Mutating a minibinder against a MerR family regulator

The target is a MerR family DNA-binding transcriptional regulator from unclassified Elusimicrobiota, or possibly one domain of it.

Target sequence: MGRLYRPVKRTTATPVYTIGAASRLTGIPIWTLRWIERHGLLRPSRTQGRQRLYTDVDLTRLRDVRGLMEQKVNLAGIRVILRLRD

Starting binder: SAEETMSELVLEMWKLSVKIGKLSKADARAIAKKVRKMALKKGYDPKLVEKAVGEGLELMLEGIEEEAAQ

Computed backbone of the complex, before any changes:
């Protein structure tokens, strides 16, 4: 049984994207992704080494956060909208 | 409100960082300096300005270090 190289079956909820990959795919700077987490807008999974891993669902939510911030919706409004979409 | 001020200043720092692309530490400090100066000139509460700008700068510097480690 190969313990190191067996991929986990991927779903939209599978944490697969590093913070760098999430940044490239969403257009959100890495520092802004950390800000989003610090302010409770989205909390990614962590590896055993404490690296952030994002899911496909997370990327969709990050794009939503980006759009709302660009429309100047404040943090409270963004939190409400994200909860309604859960 | 404080959350509105914080969001506005973070968005300004975000827009400047996107224009630059890959940030150096010098870029991060220049962005923070520019946004701090603009915000104080517009009459924003200095305590909120330092909180928002300081947090953004901290995160930019940490992100630069994390990116370099990958």
């Amino acid at each position: 049984m190969g313990r190191l190289y067996r991929p986990v079956k991927r779903t939209t909820a599978t944490p697969v994207y590093t913070i760098g990959a999430a940044s490239r795919l969403t257009g959100i700077p890495i520092w802004t992704l950390r800000w989003i987490e610090r302010h409770g807008l989205l909390r990614p999974s962590r590896t055993q080494g404490r690296q952030r891993l994002y899911t496909d669902v997370d990327l969709t939510r990050l794009r939503d956060v980006r759009g709302l911030m660009e429309q100047k919706v404040n943090l409270a409004g963004i939190r409400v909208i994200l909860r309604l979409r859960d | 409100s404080a959350e509105e001020t914080m969001s506005e200043l973070v968005l300004e720092m975000w827009k400047l960082s996107v224009k630059i692309g890959k940030l150096s530490k010098a870029d991060a400090r220049a962005i923070a300096k520019k946004v701090r100066k603009m915000a104080l000139k517009k009459g924003y509460d200095p305590k909120l300005v330092e909180k928002a700008v300081g947090e953004g700068l901290e995160l930019m510097l940490e992100g630069i270090e994390e990116e370099a480690a990958q």

All structures and binding changes here are a model's predictions for each variant, not measurements.

What do Ser7His in the binder's helix 1 and Met60Trp in its helix 3 do?

Prediction: Computed binding falls sharply. Ser7 grazes the target's Asn74 and Leu75, and Met60 rests on target Trp31, but the model cannot confidently place the variant. Both new side chains are larger, so crowding is plausible at either site.

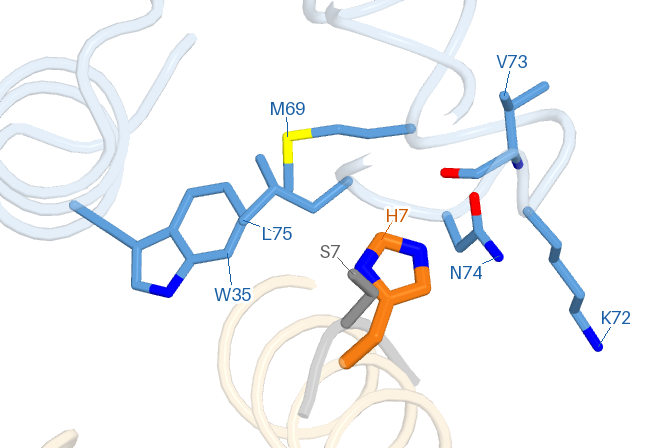
Ser7His near target Asn74 and Leu75, with the old side chain gray, the new one orange and target residues blue. Each close-up shows one of several predicted models, with close polar atoms joined by dashes; the text follows the consensus of the predictions, so the two can differ.

What about Trp14Phe and Leu16Glu, both in helix 1?

Prediction: The variant underperforms the incumbent, the best design so far, in silico. Phe14 keeps tryptophan's contacts with target Pro29, Trp31, Thr32 and Met69 and adds Glu70, but loses Ile28 and Arg66. Position 16 makes no steady contact either way. The smaller ring may fill the site less well, though binder Glu55 also loses its salt bridge to target Arg38.

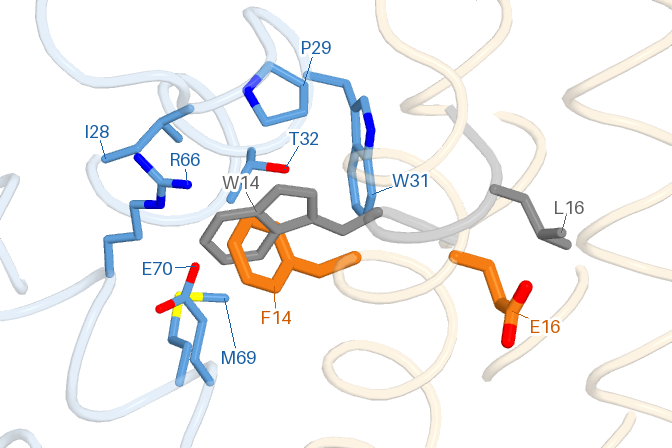
Trp14Phe and Leu16Glu, with target Pro29, Trp31, Arg66 and Met69.

How do Trp14Asp and Ser17Tyr fare in the same helix?

Prediction: They make a poorer predicted binder. Asp14 hydrogen-bonds to target Thr32 and pairs with Arg66, but gives up Ile28 and Met69. Tyr17 touches target Pro29 and Trp31 without serine's hydrogen bond to Trp31. The new polar contacts apparently do not repay these losses.

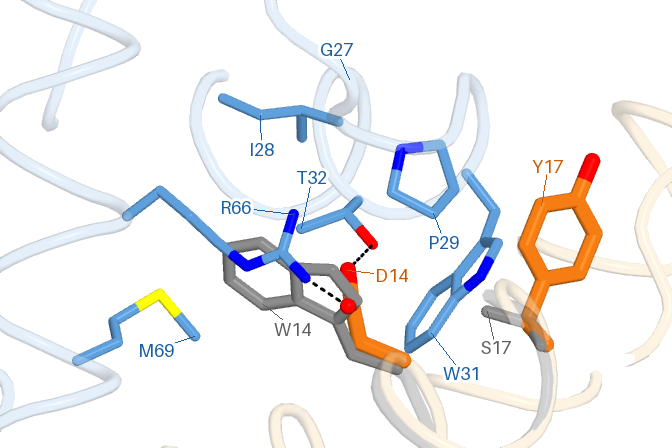
Trp14Asp and Ser17Tyr, with target Pro29, Trp31, Thr32 and Arg66.

What follows from Leu11Phe in helix 1 and Leu23His in a loop?

Prediction: Computed binding is about level, and the incumbent stays. Phe11 keeps leucine's contact with target Met69 and adds Glu70, while His23 loses a faint touch on target Trp31. Extra contact need not mean a predicted gain.

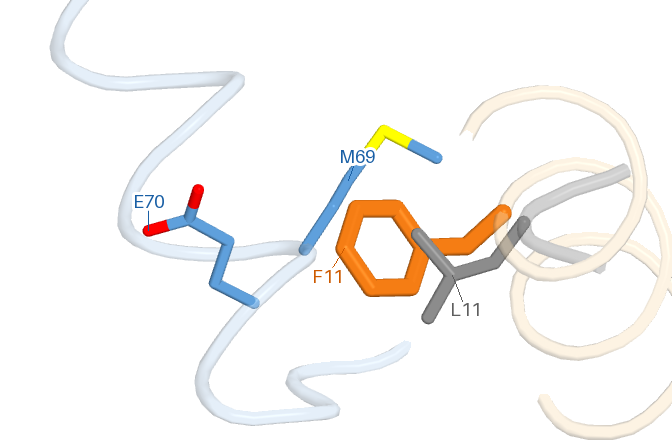
Leu11Phe beside target Met69 and Glu70.

How does helix 3 take Gly56Leu and Glu58Ala?

Prediction: The variant is about as likely to bind, by the model, and is not kept. Gly56 only brushes target Trp31, whereas Leu56 leans on target Trp35. Ala58 gives up a salt bridge to target Arg38, and binder Glu55 and Leu59 shed some contacts, so gains and losses may cancel.

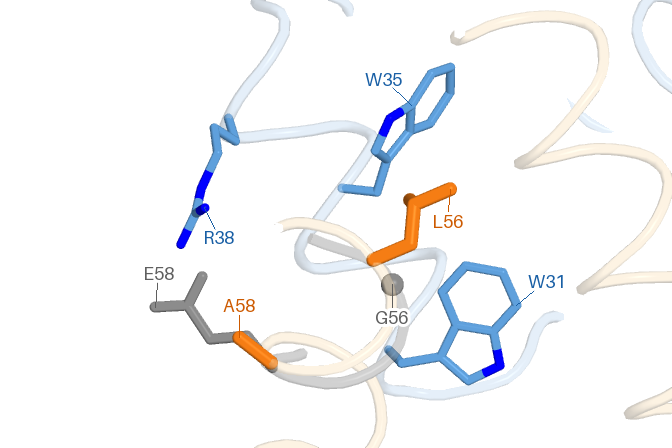
Gly56Leu and Glu58Ala, with target Trp31, Trp35 and Arg38.

What happens with Leu11Ile in helix 1 and Ile64Val in helix 3?

Prediction: The pair outperforms the incumbent in silico, and both mutations carry forward. Ile11 retains target Met69 and also reaches Lys72, while position 64 has no steady contact before or after. Binder Ser7 settles against target Asn74, and binder Trp14 trades target Ile28 for Glu70. Isoleucine's branching may fit this patch better, though neither mutation is tested alone.

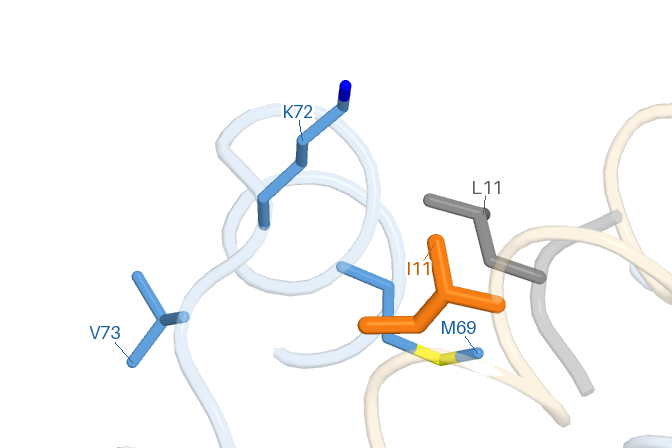
Leu11Ile beside target Met69, Lys72 and Val73.

On this new incumbent, what do Glu3Phe in helix 1 and Glu58Asp in helix 3 do?

Prediction: They are computed to be strongly unfavorable. Phe3 lies against target Leu75 and Arg79 but cannot make glutamate's salt bridge to Arg79, and binder Ser7 loses its hydrogen bond to the target's Leu75 backbone. Asp58 lets go of target Arg38. Losing that bridge was tolerated in an earlier round, so position 3 is the likelier cause.

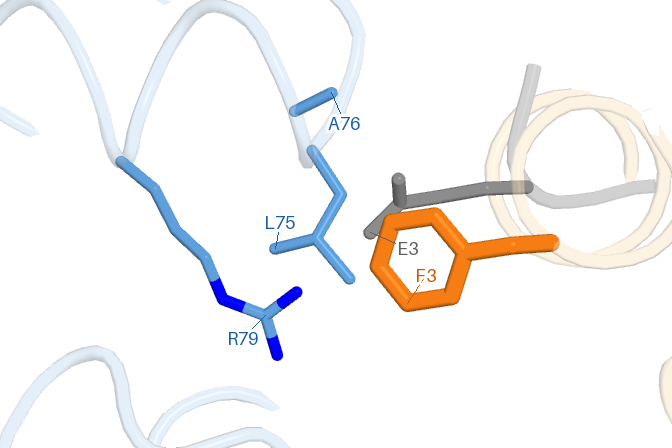
Glu3Phe beside target Leu75, Ala76 and Arg79.

What about Leu59Trp and Glu67Val, both in helix 3?

Prediction: The variant is far less likely to bind, by the model, which finds no reliable placement for it. Leu59 nestles among target residues including Arg34, Trp35 and Arg38, and Glu67 touches target Ile30. Tryptophan may be too bulky for leucine's niche, but Val67 could contribute.

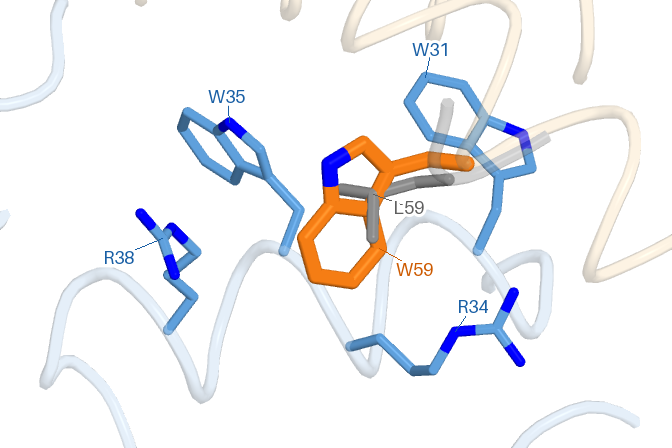
Leu59Trp among target Trp31, Arg34, Trp35 and Arg38.

How do Glu3Ala in helix 1 and Glu55Pro in helix 3 compare?

Prediction: Computed binding drops steeply. Ala3 loses target Leu75 and Arg79. Glu55 forms a salt bridge with target Arg38 and a hydrogen bond with His39, whereas Pro55 only skims Arg38. Removing acids from both arginines probably hurts, and proline may also distort the helix.

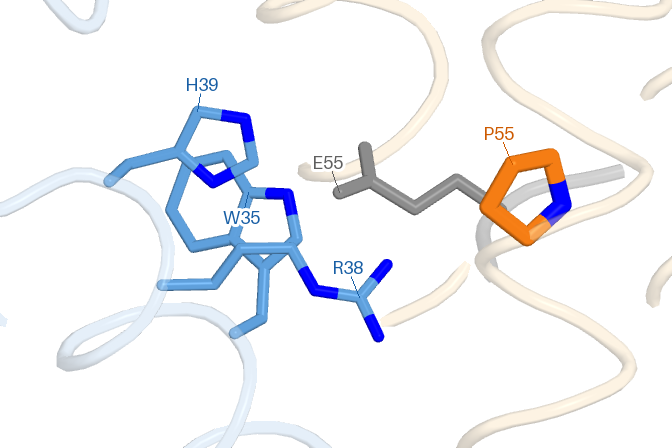
Glu55Pro beside target Trp35, Arg38 and His39.

What comes of Ser17Pro in helix 1 with Met60Phe in helix 3?

Prediction: This is a much poorer predicted binder, and its position on the target is uncertain. Both original residues touch target Trp31. Proline removes serine's hydrogen-bonding hydroxyl and tends to break helices, while phenylalanine is stiffer than methionine. Either could spoil the fit.

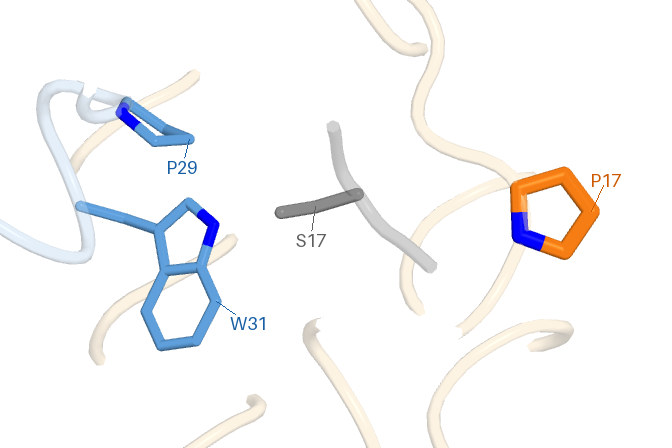
Ser17Pro near target Pro29 and Trp31, with the variant laid onto the incumbent's pose.

And Ile11Met in helix 1 with Leu59Thr in helix 3?

Prediction: The pair underperforms badly in silico, leaving no dependable complex to inspect. Ile11 normally meets target Met69 and Lys72, and Leu59 sits by target Trp35. Small, polar threonine may leave the latter site underfilled, though its effect cannot be separated from methionine's.

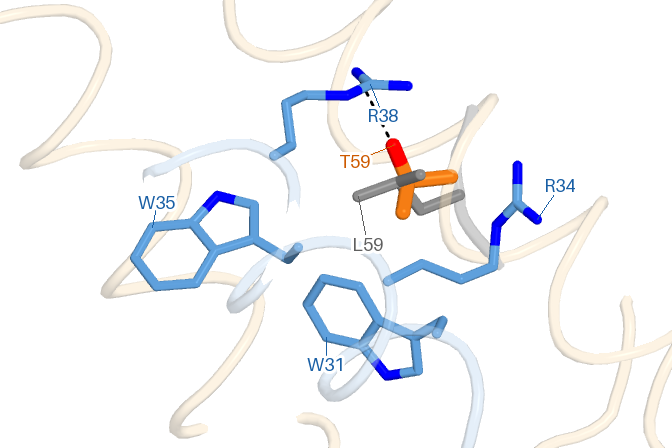
Leu59Thr among target Trp31, Arg34, Trp35 and Arg38.

What do Met60Glu and Glu62Asp do in helix 3?

Prediction: Computed binding goes far down, and the model cannot settle on an arrangement. Glu60 would put a charge where methionine covers target Trp31. Asp62 keeps its charge but may be too short for glutamate's salt bridge to target Arg34.

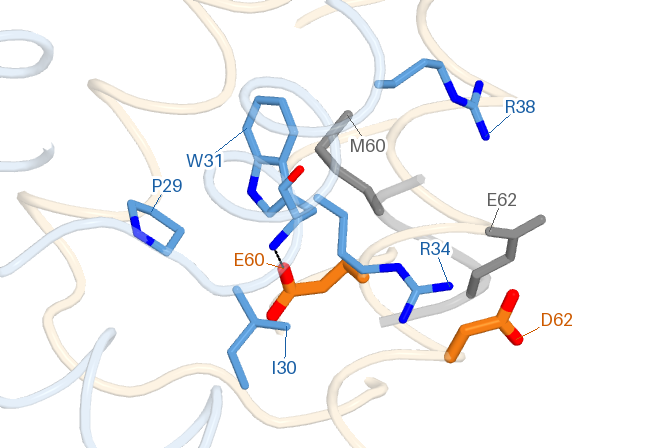
Met60Glu and Glu62Asp, with target Trp31 and Arg34.

How do Gly56Ile and Glu58Asn fare in that helix?

Prediction: Computed binding goes up, and both mutations join the incumbent. Ile56 presses on target Trp31, which glycine hardly reaches, while Asn58 drops the bridge to target Arg38. Binder Met6 gains target Trp35, though binder Met13 and Glu55 lose some packing. Covering Trp31 may explain the gain, since Leu56 met Trp35 instead without benefit, but the partner mutation and background differ too.

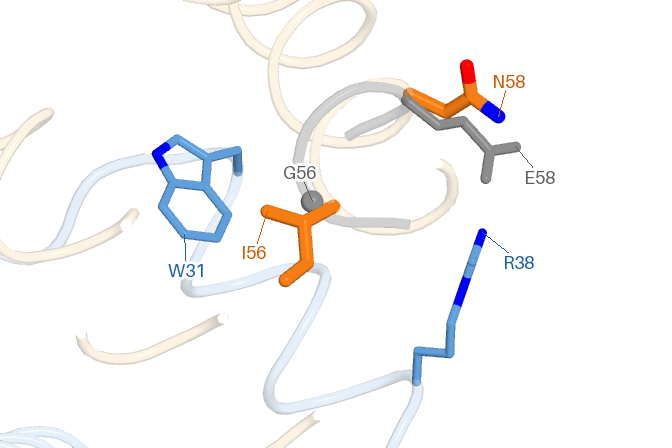
Gly56Ile and Glu58Asn, with target Trp31 and Arg38.

What happens when helix 1 then takes Val10Ile and Glu12His?

Prediction: Binding becomes far less likely, by the model, and no trustworthy pose emerges. Val10 sits against target Trp31 and Trp35, while Glu12 only grazes target Lys72. There may be no room for an extra carbon beside those rings, although losing an acid near the lysine could also matter.

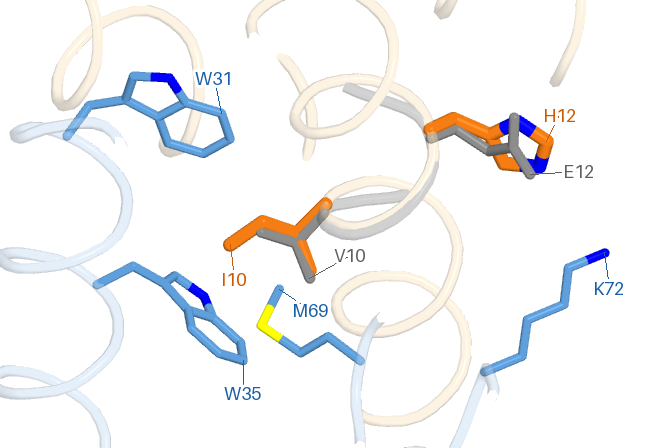
Val10Ile and Glu12His, with target Trp31, Trp35 and Lys72.

What about Glu3Lys in helix 1 and Glu62Ala in helix 3?

Prediction: The combination is computed to be highly unfavorable. Lys3 loses target Leu75 and Arg79, whose positive charge it now shares. Ala62 keeps only a trace of contact with target Arg34. Both salt bridges vanish, a plausible cause, and binder Met6 slips off target Trp35 and His39.

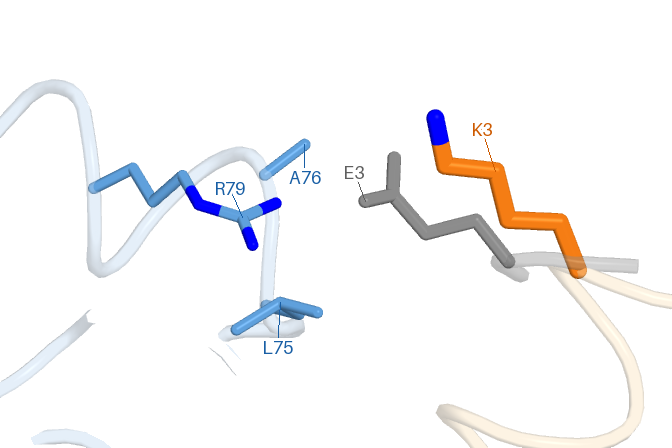
Glu3Lys beside target Leu75, Ala76 and Arg79.

What follows from Val18Ala in helix 1 and Gln70Leu at the binder's tail?

Prediction: The result is a far poorer predicted binder that the model cannot place with confidence. Val18 rests on target Pro29, which alanine may be too short to reach. Gln70 scarcely meets target Gly20 and Ile30, so its part is unclear.

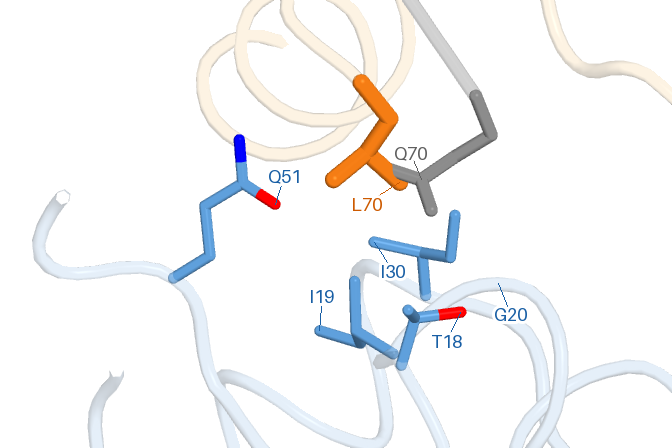
Gln70Leu near target Gly20 and Ile30.

How do Met13Ala in helix 1 and the loop mutation Leu23His compare?

Prediction: They underperform the incumbent in silico. Ala13 sits against target Trp31, which Met13 only brushes, and position 23 grazes that ring either way. The contacts do not explain the decline.

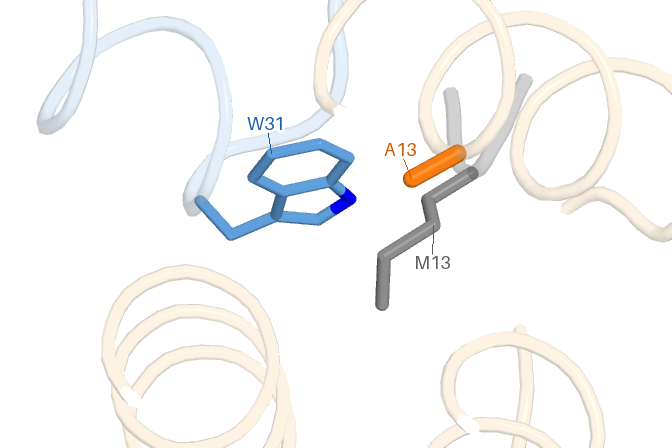
Met13Ala beside target Trp31.

The best design overall carries Leu11Ile, Gly56Ile, Glu58Asn and Ile64Val. It is a far better predicted binder than the starting design, with a confidently modelled interface.

Final binder: SAEETMSELVIEMWKLSVKIGKLSKADARAIAKKVRKMALKKGYDPKLVEKAVGEILNLMLEGVEEEAAQ

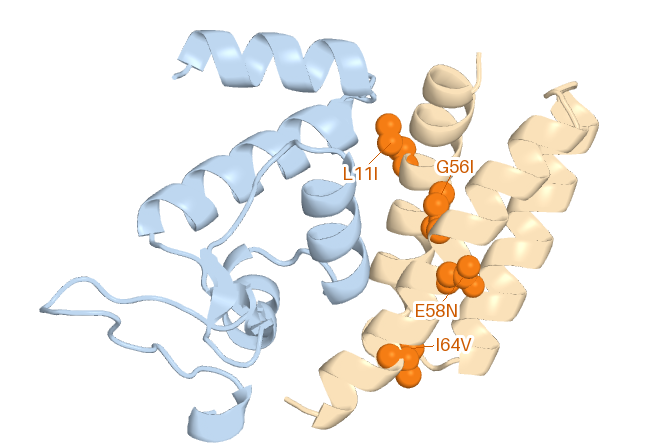
The final complex, with the target pale blue, the binder pale orange and side chains that differ from the start as orange spheres.

The predictions favor a closely fitted nonpolar surface around the target's Trp31 and Trp35, supplied by binder Met6, Val10, Ile56, Leu59 and Met60, with Ser17 adding a hydrogen bond. Along helix 1, they favor a broad Trp14 spanning target Pro29 and Met69, a branched Ile11 against target Met69 and Lys72, Val18 on target Pro29, and a small Ser7 bonding to the target's Leu75 backbone.

Around that core, they favor glutamates facing arginines: binder Glu3 with target Arg79, Glu55 with target Arg38, and Glu62 and Glu66 with target Arg34. The acid at binder position 58 appears dispensable. Because mutations come in pairs, individual blame is an inference, but the predictions argue against removing the acids at positions 3, 55 and 62, adding bulk at 7, 10, 59 or 60, shrinking 14, 18 or 59, putting a charge at 60, or placing proline in either contact helix.